# Side-chain replacements in an antibody Fv against topoisomerase II

The target is topoisomerase II from Gammaproteobacteria: MARIVIDVNLSAFKYKEMYKGTVKNLVAHSRDGRKVQLPLIAFQKFVTHHGLYGSFEVEFDENKKLIGINKIS

The starting antibody, numbered sequentially along each chain: VH: EVQLVQSGAEVKKPGESLKISCKGSGYSFTNYNIAWVRQMPGKGLEWMGMIFLILDVERYSPSFQGQVTISADKSITTAYLQWSSLKASDTAMYYCARNDVDSYIPLDYWGQGTLVTVSS VL: DIVMTQTPLSSPVTLGQPASISCRSSQSLDQISILRPLSWLQQRPGQPPRLLIYKVSNRFSGVPDRFSGSGAGTDFTLKISRVEAEDVGVYYCMQTLQLPRTFGGGTKVEIK

Folding the sequences together gives this model.
């Protein structure tokens, strides 16, 4: 199992553009410097009228499948 | 006691406009998405599109992009499906259904359906 | 778009006997394990659809325990352990991994 921390700063305007377009993934950089693609839909429950903001702990299994997302700030 | 109540059946002619409604009650309306689903006579279900009510942004299936407009009025907890110019091929049953964003339960409650008949 | 293929198209069943409905997706639904984005709907004659199963195997509220779901990857199954008269209708699988959402073509369950 692997856990990474990402910081997400997507304004409501930018999130809506991604949602209306065919974008399926958000691209983020983990704090350890890796570039990761994460499914946009998995973050939908954290969206507010301001957009998608926060720091998230993301957990992957041994096959690199997403198994957990927790908002830490 | 979650309810989605749709507007009544419509009989229309080709070329006419139409706006049908889906009123949600018994829950916090903006915390859910509303999807529209078409069922042509004797056929299966077709997902038409959805509106993400927190951000008031819609997404369509490619087959329906440009064919209909999905919108909502949050002040009266109502979503809409709208045609500017109906075709005979739009004859179908139209359902709304809600999508629970927080617990990832899709299409958990459905409206009763609105039958739209388009004939000359 | 993810294509969902259901078999059989029609499943005539003797009352009290089991029924099994298969759903296959054109691509794996396992990429997001936390979501498990496969649901089953029931549509009784003359009624709107209703949610039976979400997240592959979770029964929605009010759904009898004779309904069960299973599967992974591209292959999913809905089982009815003992078919009752009220189970007549059309059953649809649905993927919710991505937009657009897509349904299977439906399986008609009927009493013979």
């Amino acid at each position: 199992m692997a856990r990474i921390v990402i910081d997400v700063n997507l304004s409501a305007f930018k999130y809506k553009e991604m949602y209306k377009g065919t974008v399926k993934n958000l691209v983020a950089h983990s704090r350890d410097g890796r570039k990761v693609q994460l499914p946009l839909i998995a973050f939908q429950k954290f969206v507010t009228h301001h957009g998608l903001y926060g720091s998230f702990e993301v957990e992957f299994d041994e096959n690199k499948k997403l198994i957990g997302i927790n908002k830490i700030s | 006691e979650v309810q989605l109540v749709q507007s009544g059946a419509e009989v229309k002619k080709p070329g006419e406009s139409l706006k049908i409604s889906c009123k949600g009650s018994g829950y916090s309306f903006t915390n859910y998405n509303i999807a529209w689903v078409r069922q042509m006579p004797g056929k299966g279900l077709e997902w038409m599109g959805m509106i993400f009510l927190i951000l008031d942004v819609e997404r369509y299936s490619p087959s329906f992009q440009g064919q209909v407009t999905i919108s909502a009025d949050k002040s009266i907890t109502t979503a809409y499906l709208q045609w500017s110019s109906l075709k005979a091929s739009d004859t179908a049953m139209y359902y709304c259904a809600r999508n629970d964003v927080d617990s990832y339960i899709p299409l958990d409650y459905w409206g009763q359906g609105t039958l739209v008949t388009v004939s000359s | 778009d993810i294509v969902m293929t259901q078999t059989p198209l029609s499943s005539p069943v003797t009352l009290g006997q089991p029924a099994s409905i298969s759903c296959r997706s054109s691509q794996s639904l396992d990429q997001i394990s936390i979501l498990r984005p496969l649901s089953w709907l029931q549509q009784r004659p003359g009624q709107p659809p209703r949610l039976l199963i979400y997240k592959v195997s979770n029964r929605f509220s009010g759904v009898p325990d004779r309904f069960s779901g299973s599967g992974a990857g591209t292959d999913f199954t809905l089982k009815i352990s003992r078919v009752e008269a009220e189970d007549v209708g059309v059953y649809y699988c649905m993927q919710t991994l991505q937009l657009p959402r897509t349904f299977g073509g439906g399986t008609k369950v009927e009493i013979k």

All structures and binding outcomes here are predictions, not measurements.

## Trial 1: light Ser33Pro

Q: Light Ser33, in CDR-L1, shares a backbone hydrogen bond with target Leu66. What does proline do here?

A: It is predicted to strengthen binding greatly, and this variant becomes the template, the best design so far. Pro33 rests against target Lys65 and Ile67, and the Leu66 bond passes to light Ile34, although light Asp30 loses its salt bridge to Lys65. Proline may hold the loop in a shape that fits the target.

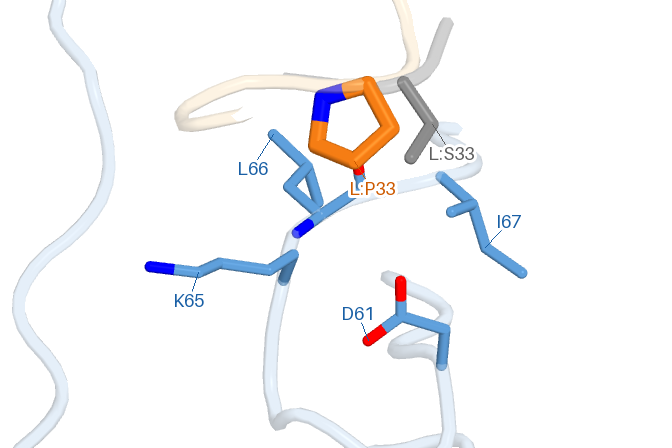
Light Ser33Pro, with the old side chain gray, the new one orange, and target Asp61, Lys65, Leu66 and Ile67 blue. These views use one predicted model apiece and draw its polar contacts as dashes; the description keeps to bonds found in a majority of the models.

## Trial 2: heavy Glu58Phe

Q: In the template, heavy Glu58 of CDR-H2 only grazes target Tyr19 and Lys20. How does phenylalanine compare?

A: The replacement is computed to be unfavorable and is dropped. Phe58 finds no lasting contact, and heavy Val57 loses target Lys20. A negative charge probably suits that lysine's surroundings better.

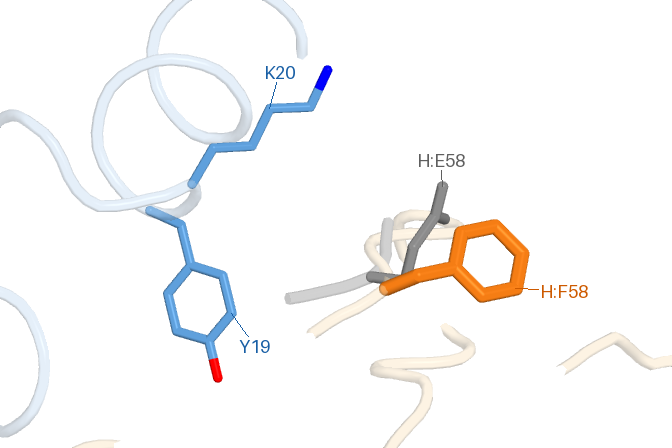
Heavy Glu58Phe with target Tyr19 and Lys20.

## Trial 3: heavy Leu55Phe

Q: Heavy Leu55, in CDR-H2, nestles among target Ala12, Tyr15, Lys16, Val47 and His49. What happens with an aromatic ring there?

A: The variant is predicted to bind far worse, so leucine stays. Phe55 keeps all those partners except His49, but heavy Phe52, Ile54 and Arg59 lose target Gln44, Val47 and Lys20, respectively. The ring seems to displace its own loop.

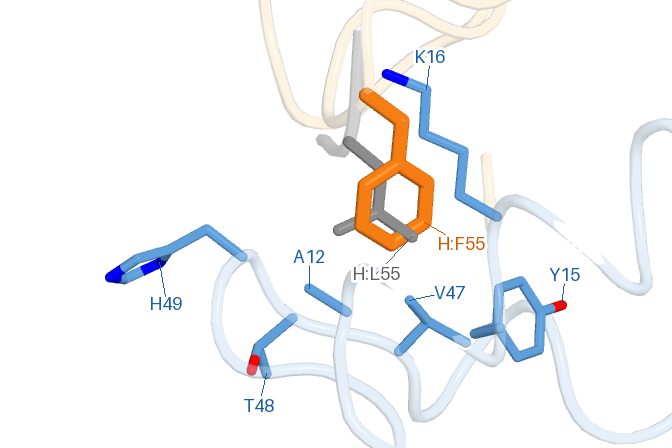
Heavy Leu55Phe with target Ala12, Tyr15, Lys16, Val47 and His49.

## Trial 4: heavy Asn33Asp and Asp102Lys

Q: Heavy Asn33 (CDR-H1) brushes target Tyr19 and Gln44, while heavy Asp102 (CDR-H3) just reaches target Lys45. What follows when they become aspartate and lysine?

A: Together they are predicted to be helpful, and both enter the template. Asp33 hydrogen-bonds to Gln44, and Lys102 lies against Lys45, bonding to it through its own backbone. These bonds may explain the gain, but the trial cannot divide the credit.

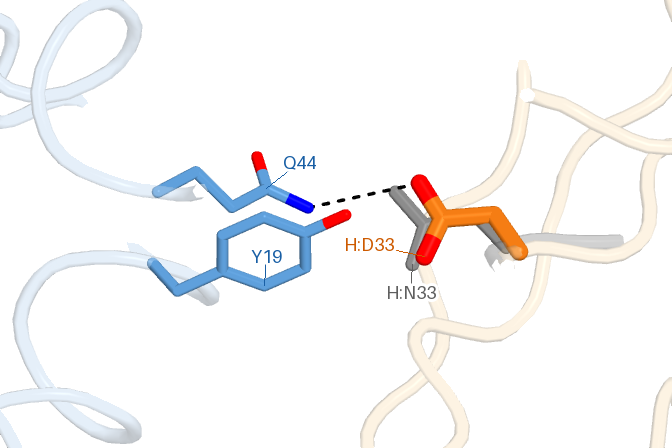
Heavy Asn33Asp with target Tyr19 and Gln44.

## Trial 5: light Leu35Trp

Q: Light Leu35, in CDR-L1, lightly touches target Ile41 and Ala42. How does tryptophan fare?

A: It is predicted to be very damaging and is discarded. Trp35 presses against both residues, but hydrogen bonds vanish between light Ile34 and target Leu66 and between heavy Lys102 and target Lys45. Its bulk probably pushes nearby residues off the target.

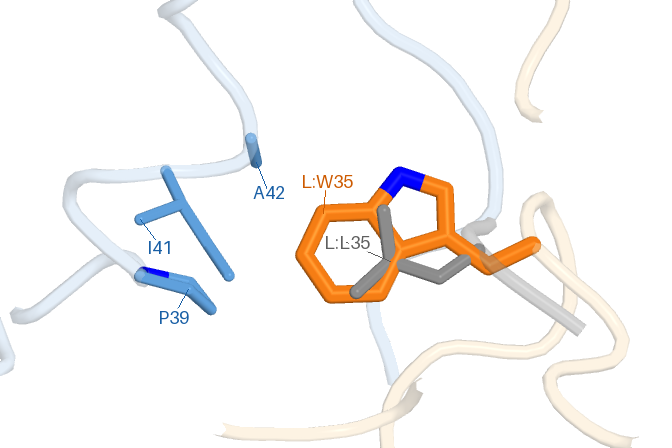
Light Leu35Trp with target Pro39, Ile41 and Ala42.

## Trial 6: heavy Leu55Phe

Q: In the current template, heavy Leu55 contacts target Tyr15, Lys16, Val47 and His49. What does phenylalanine do in this setting?

A: Again it is predicted to weaken binding, and the template stands. Phe55 trades His49 for Ala12, while heavy Arg59 loses its hydrogen bond to target Gly21. Both attempts suggest that leucine's branched shape fits better.

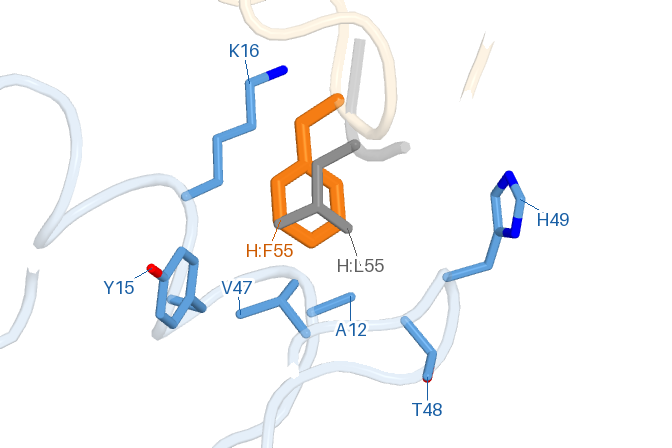
Heavy Leu55Phe amid target Ala12, Tyr15, Lys16, Val47 and His49.

## Trial 7: light Ile34Leu

Q: Light Ile34, in CDR-L1, lies along target Leu66, Ile67, Gly68 and Ile69. Does switching to its isomer matter?

A: Leucine is predicted to be tolerated, without a gain, and is not adopted. It loses Gly68 but keeps the other contacts and the backbone bond to Leu66. Similar size and hydrophobicity apparently suffice.

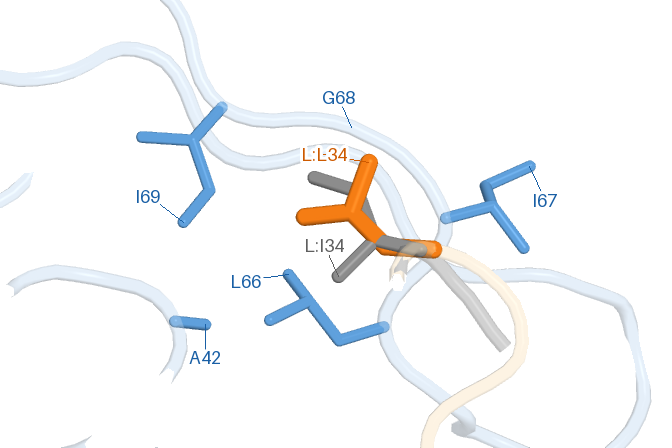
Light Ile34Leu with target Ala42 and Leu66 through Ile69.

## Trial 8: heavy Lys102Asn

Q: Heavy Lys102 meets target Lys45 through packing and a backbone hydrogen bond. What is the effect of asparagine?

A: The replacement is computed to be neutral, and lysine remains. Asn102 hardly reaches Lys45, so those contacts look dispensable. The gain in trial 4 may instead reflect adding heavy Asp33 or removing heavy Asp102.

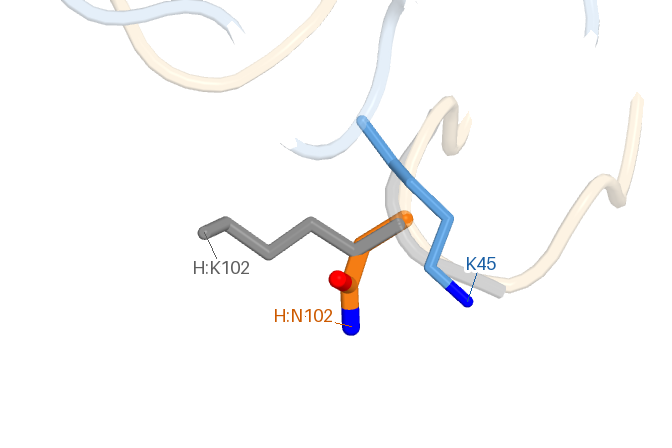
Heavy Lys102Asn with target Lys45.

## Trial 9: light Thr96Ser

Q: Light Thr96, in CDR-L3, has only marginal contact with target Ile41. What comes of removing its methyl group?

A: Serine is predicted to be advantageous and joins the template. Its contact with Ile41 is just as marginal, so the contacts do not explain the gain.

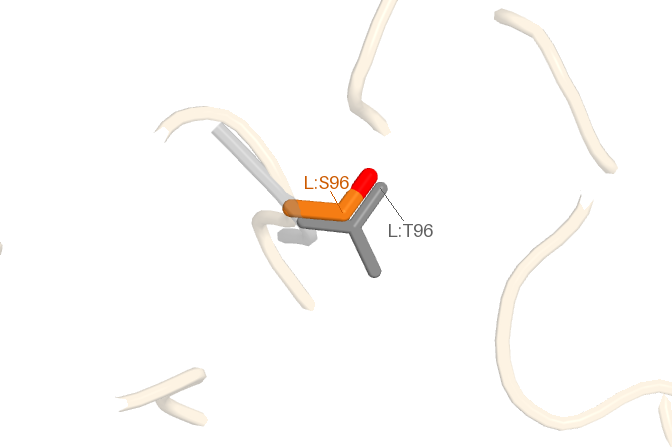
Light Thr96Ser, with no target residue near enough to draw.

## Trial 10: heavy Phe52Trp

Q: Heavy Phe52, in CDR-H2, sits against target Tyr15, Tyr19, Gln44 and Val47. How does a larger ring compare?

A: The variant is predicted to bind about equally, and phenylalanine is kept. Trp52 touches the same residues. Nearby, heavy Ile54 gains target Val47 while heavy Asp33 loses its bond to Gln44, and such shifts may cancel.

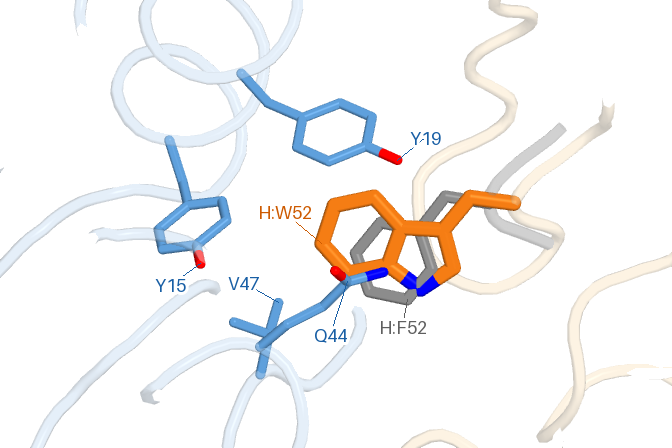
Heavy Phe52Trp with target Tyr15, Tyr19, Gln44 and Val47.

## Trial 11: heavy Tyr104Lys

Q: Heavy Tyr104, in CDR-H3, leans on target Ala42 and Lys45 and hydrogen-bonds to the Ala42 backbone. What does lysine do?

A: It is predicted to be harmful, so tyrosine stays. Lys104 bonds to the backbone of target Ile41 but loses the ring's packing. Its positive charge may also sit poorly near Lys45.

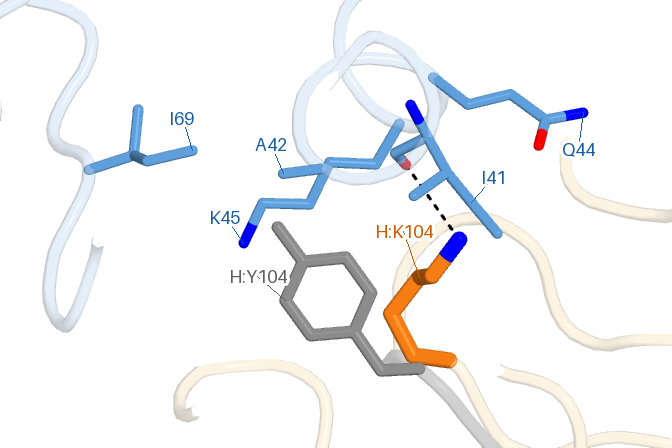
Heavy Tyr104Lys with target Ile41, Ala42, Gln44, Lys45 and Ile69.

## Trial 12: heavy Val57Trp and light Leu97Tyr

Q: Heavy Val57 (CDR-H2) contacts target Lys16, Tyr19 and Lys20, and light Leu97 (CDR-L3) skims target Ile41. What if both become aromatic?

A: The pair is computed to be strongly unfavorable, and neither is kept. Trp57 exchanges Lys20 for Tyr15, heavy Arg59 loses target Lys20 and Gly21, and Tyr97 still only skims Ile41. Crowding in CDR-H2 is plausible, though neither replacement is tested alone.

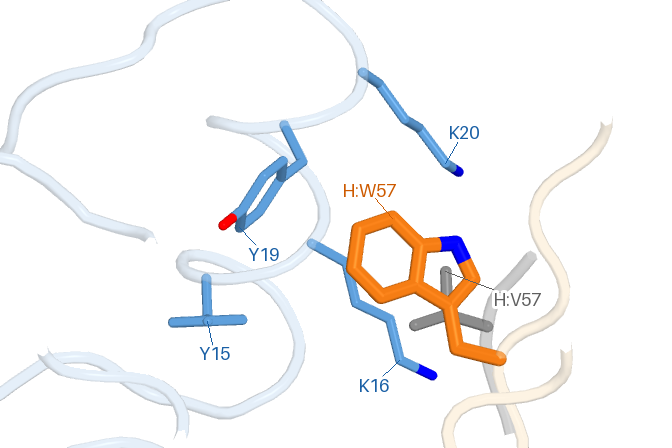
Heavy Val57Trp with target Tyr15, Lys16, Tyr19 and Lys20.

## Trial 13: light Leu35Val

Q: Light Leu35 now rests against target Ile41 and Ala42. How does the shorter valine fare?

A: This variant is predicted to bind worse and is set aside. Val35 has the same partners, so the contacts offer no explanation. Taken with the tryptophan result, this suggests a preference for leucine's size and shape.

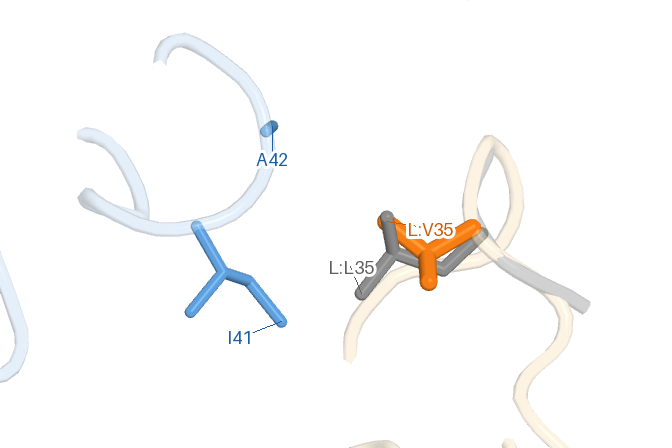
Light Leu35Val with target Ile41 and Ala42.

## Trial 14: heavy Phe52Leu

Q: The ring of heavy Phe52 spans target Tyr15, Tyr19, Gln44 and Val47. What happens with leucine?

A: It is predicted to be harmless but no better, leaving the template unchanged. Leu52 retains only Tyr19, while heavy Leu55 gains target Ala12 and heavy Lys102 bonds to the target Lys45 backbone. These additions may compensate.

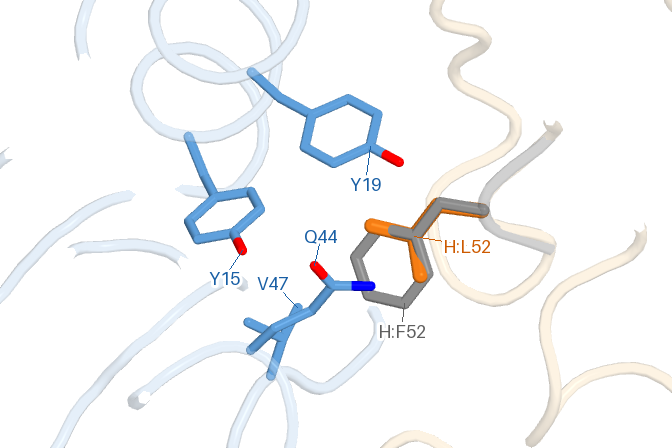
Heavy Phe52Leu with target Tyr15, Tyr19, Gln44 and Val47.

## Trial 15: light Arg101Tyr

Q: Light Arg101, in CDR-L3, scarcely meets target Ile41. What does tyrosine change?

A: The replacement is computed to be favorable and enters the template. Tyr101 makes no stable target contact, although heavy Leu55 gains target Ala12. The contacts leave the cause unclear; shedding positive charge might help against this lysine-rich surface.

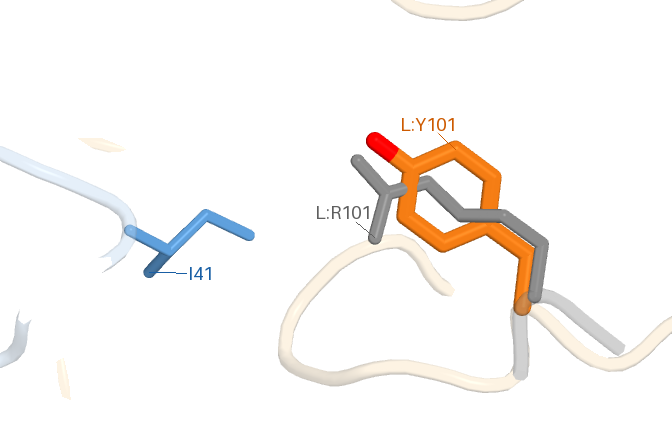
Light Arg101Tyr with target Ile41.

## Trial 16: light Ile34Thr

Q: Light Ile34 covers target Leu66 through Ile69 and bonds to the Leu66 backbone. How does threonine compare?

A: It is predicted to weaken binding sharply and is rejected. Thr34 touches Ile67 and hydrogen-bonds to its backbone, but loses the remaining packing and the Leu66 bond. Since leucine is tolerated, this site probably needs a sizable nonpolar side chain.

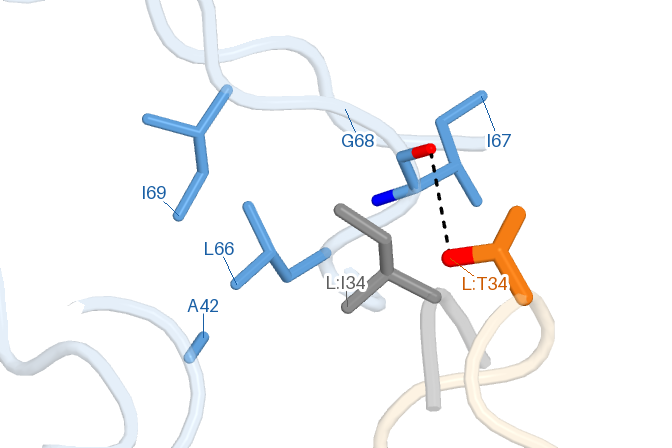
Light Ile34Thr with target Ala42 and Leu66 through Ile69.

## The overall best design

The template from trial 15 is predicted to bind far better than the start. It carries heavy Asn33Asp and Asp102Lys with light Ser33Pro, Thr96Ser and Arg101Tyr.

Its sequence: VH: EVQLVQSGAEVKKPGESLKISCKGSGYSFTNYDIAWVRQMPGKGLEWMGMIFLILDVERYSPSFQGQVTISADKSITTAYLQWSSLKASDTAMYYCARNDVKSYIPLDYWGQGTLVTVSS VL: DIVMTQTPLSSPVTLGQPASISCRSSQSLDQIPILRPLSWLQQRPGQPPRLLIYKVSNRFSGVPDRFSGSGAGTDFTLKISRVEAEDVGVYYCMQSLQLPYTFGGGTKVEIK

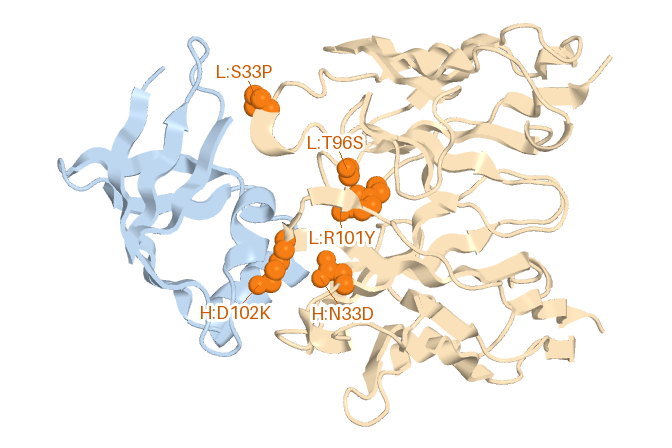
The final complex, with the target pale blue, the binder pale orange and the replaced side chains as orange spheres.

## What this target wants

In the light chain, the predictions favor proline at 33 and isoleucine or leucine at 34, against target Lys65 through Ile69, and leucine at 35 beside target Ile41 and Ala42. They also favor light Ser96 and Tyr101, despite little direct contact.

In the heavy chain, they favor Leu55 between target Tyr15 and His49, and Tyr104 against target Ala42 and Lys45. The best model also has heavy Asp33 bonded to target Gln44, and heavy Val57, Glu58 and Arg59 near target Tyr19 and Lys20. Heavy 52 accepts phenylalanine, tryptophan or leucine, and heavy 102 lysine or asparagine.

The predictions disfavor phenylalanine at heavy 55 or 58, lysine at heavy 104, threonine at light 34, tryptophan or valine at light 35, and heavy Trp57 paired with light Tyr97. Added bulk often costs contacts elsewhere in the modelled interface.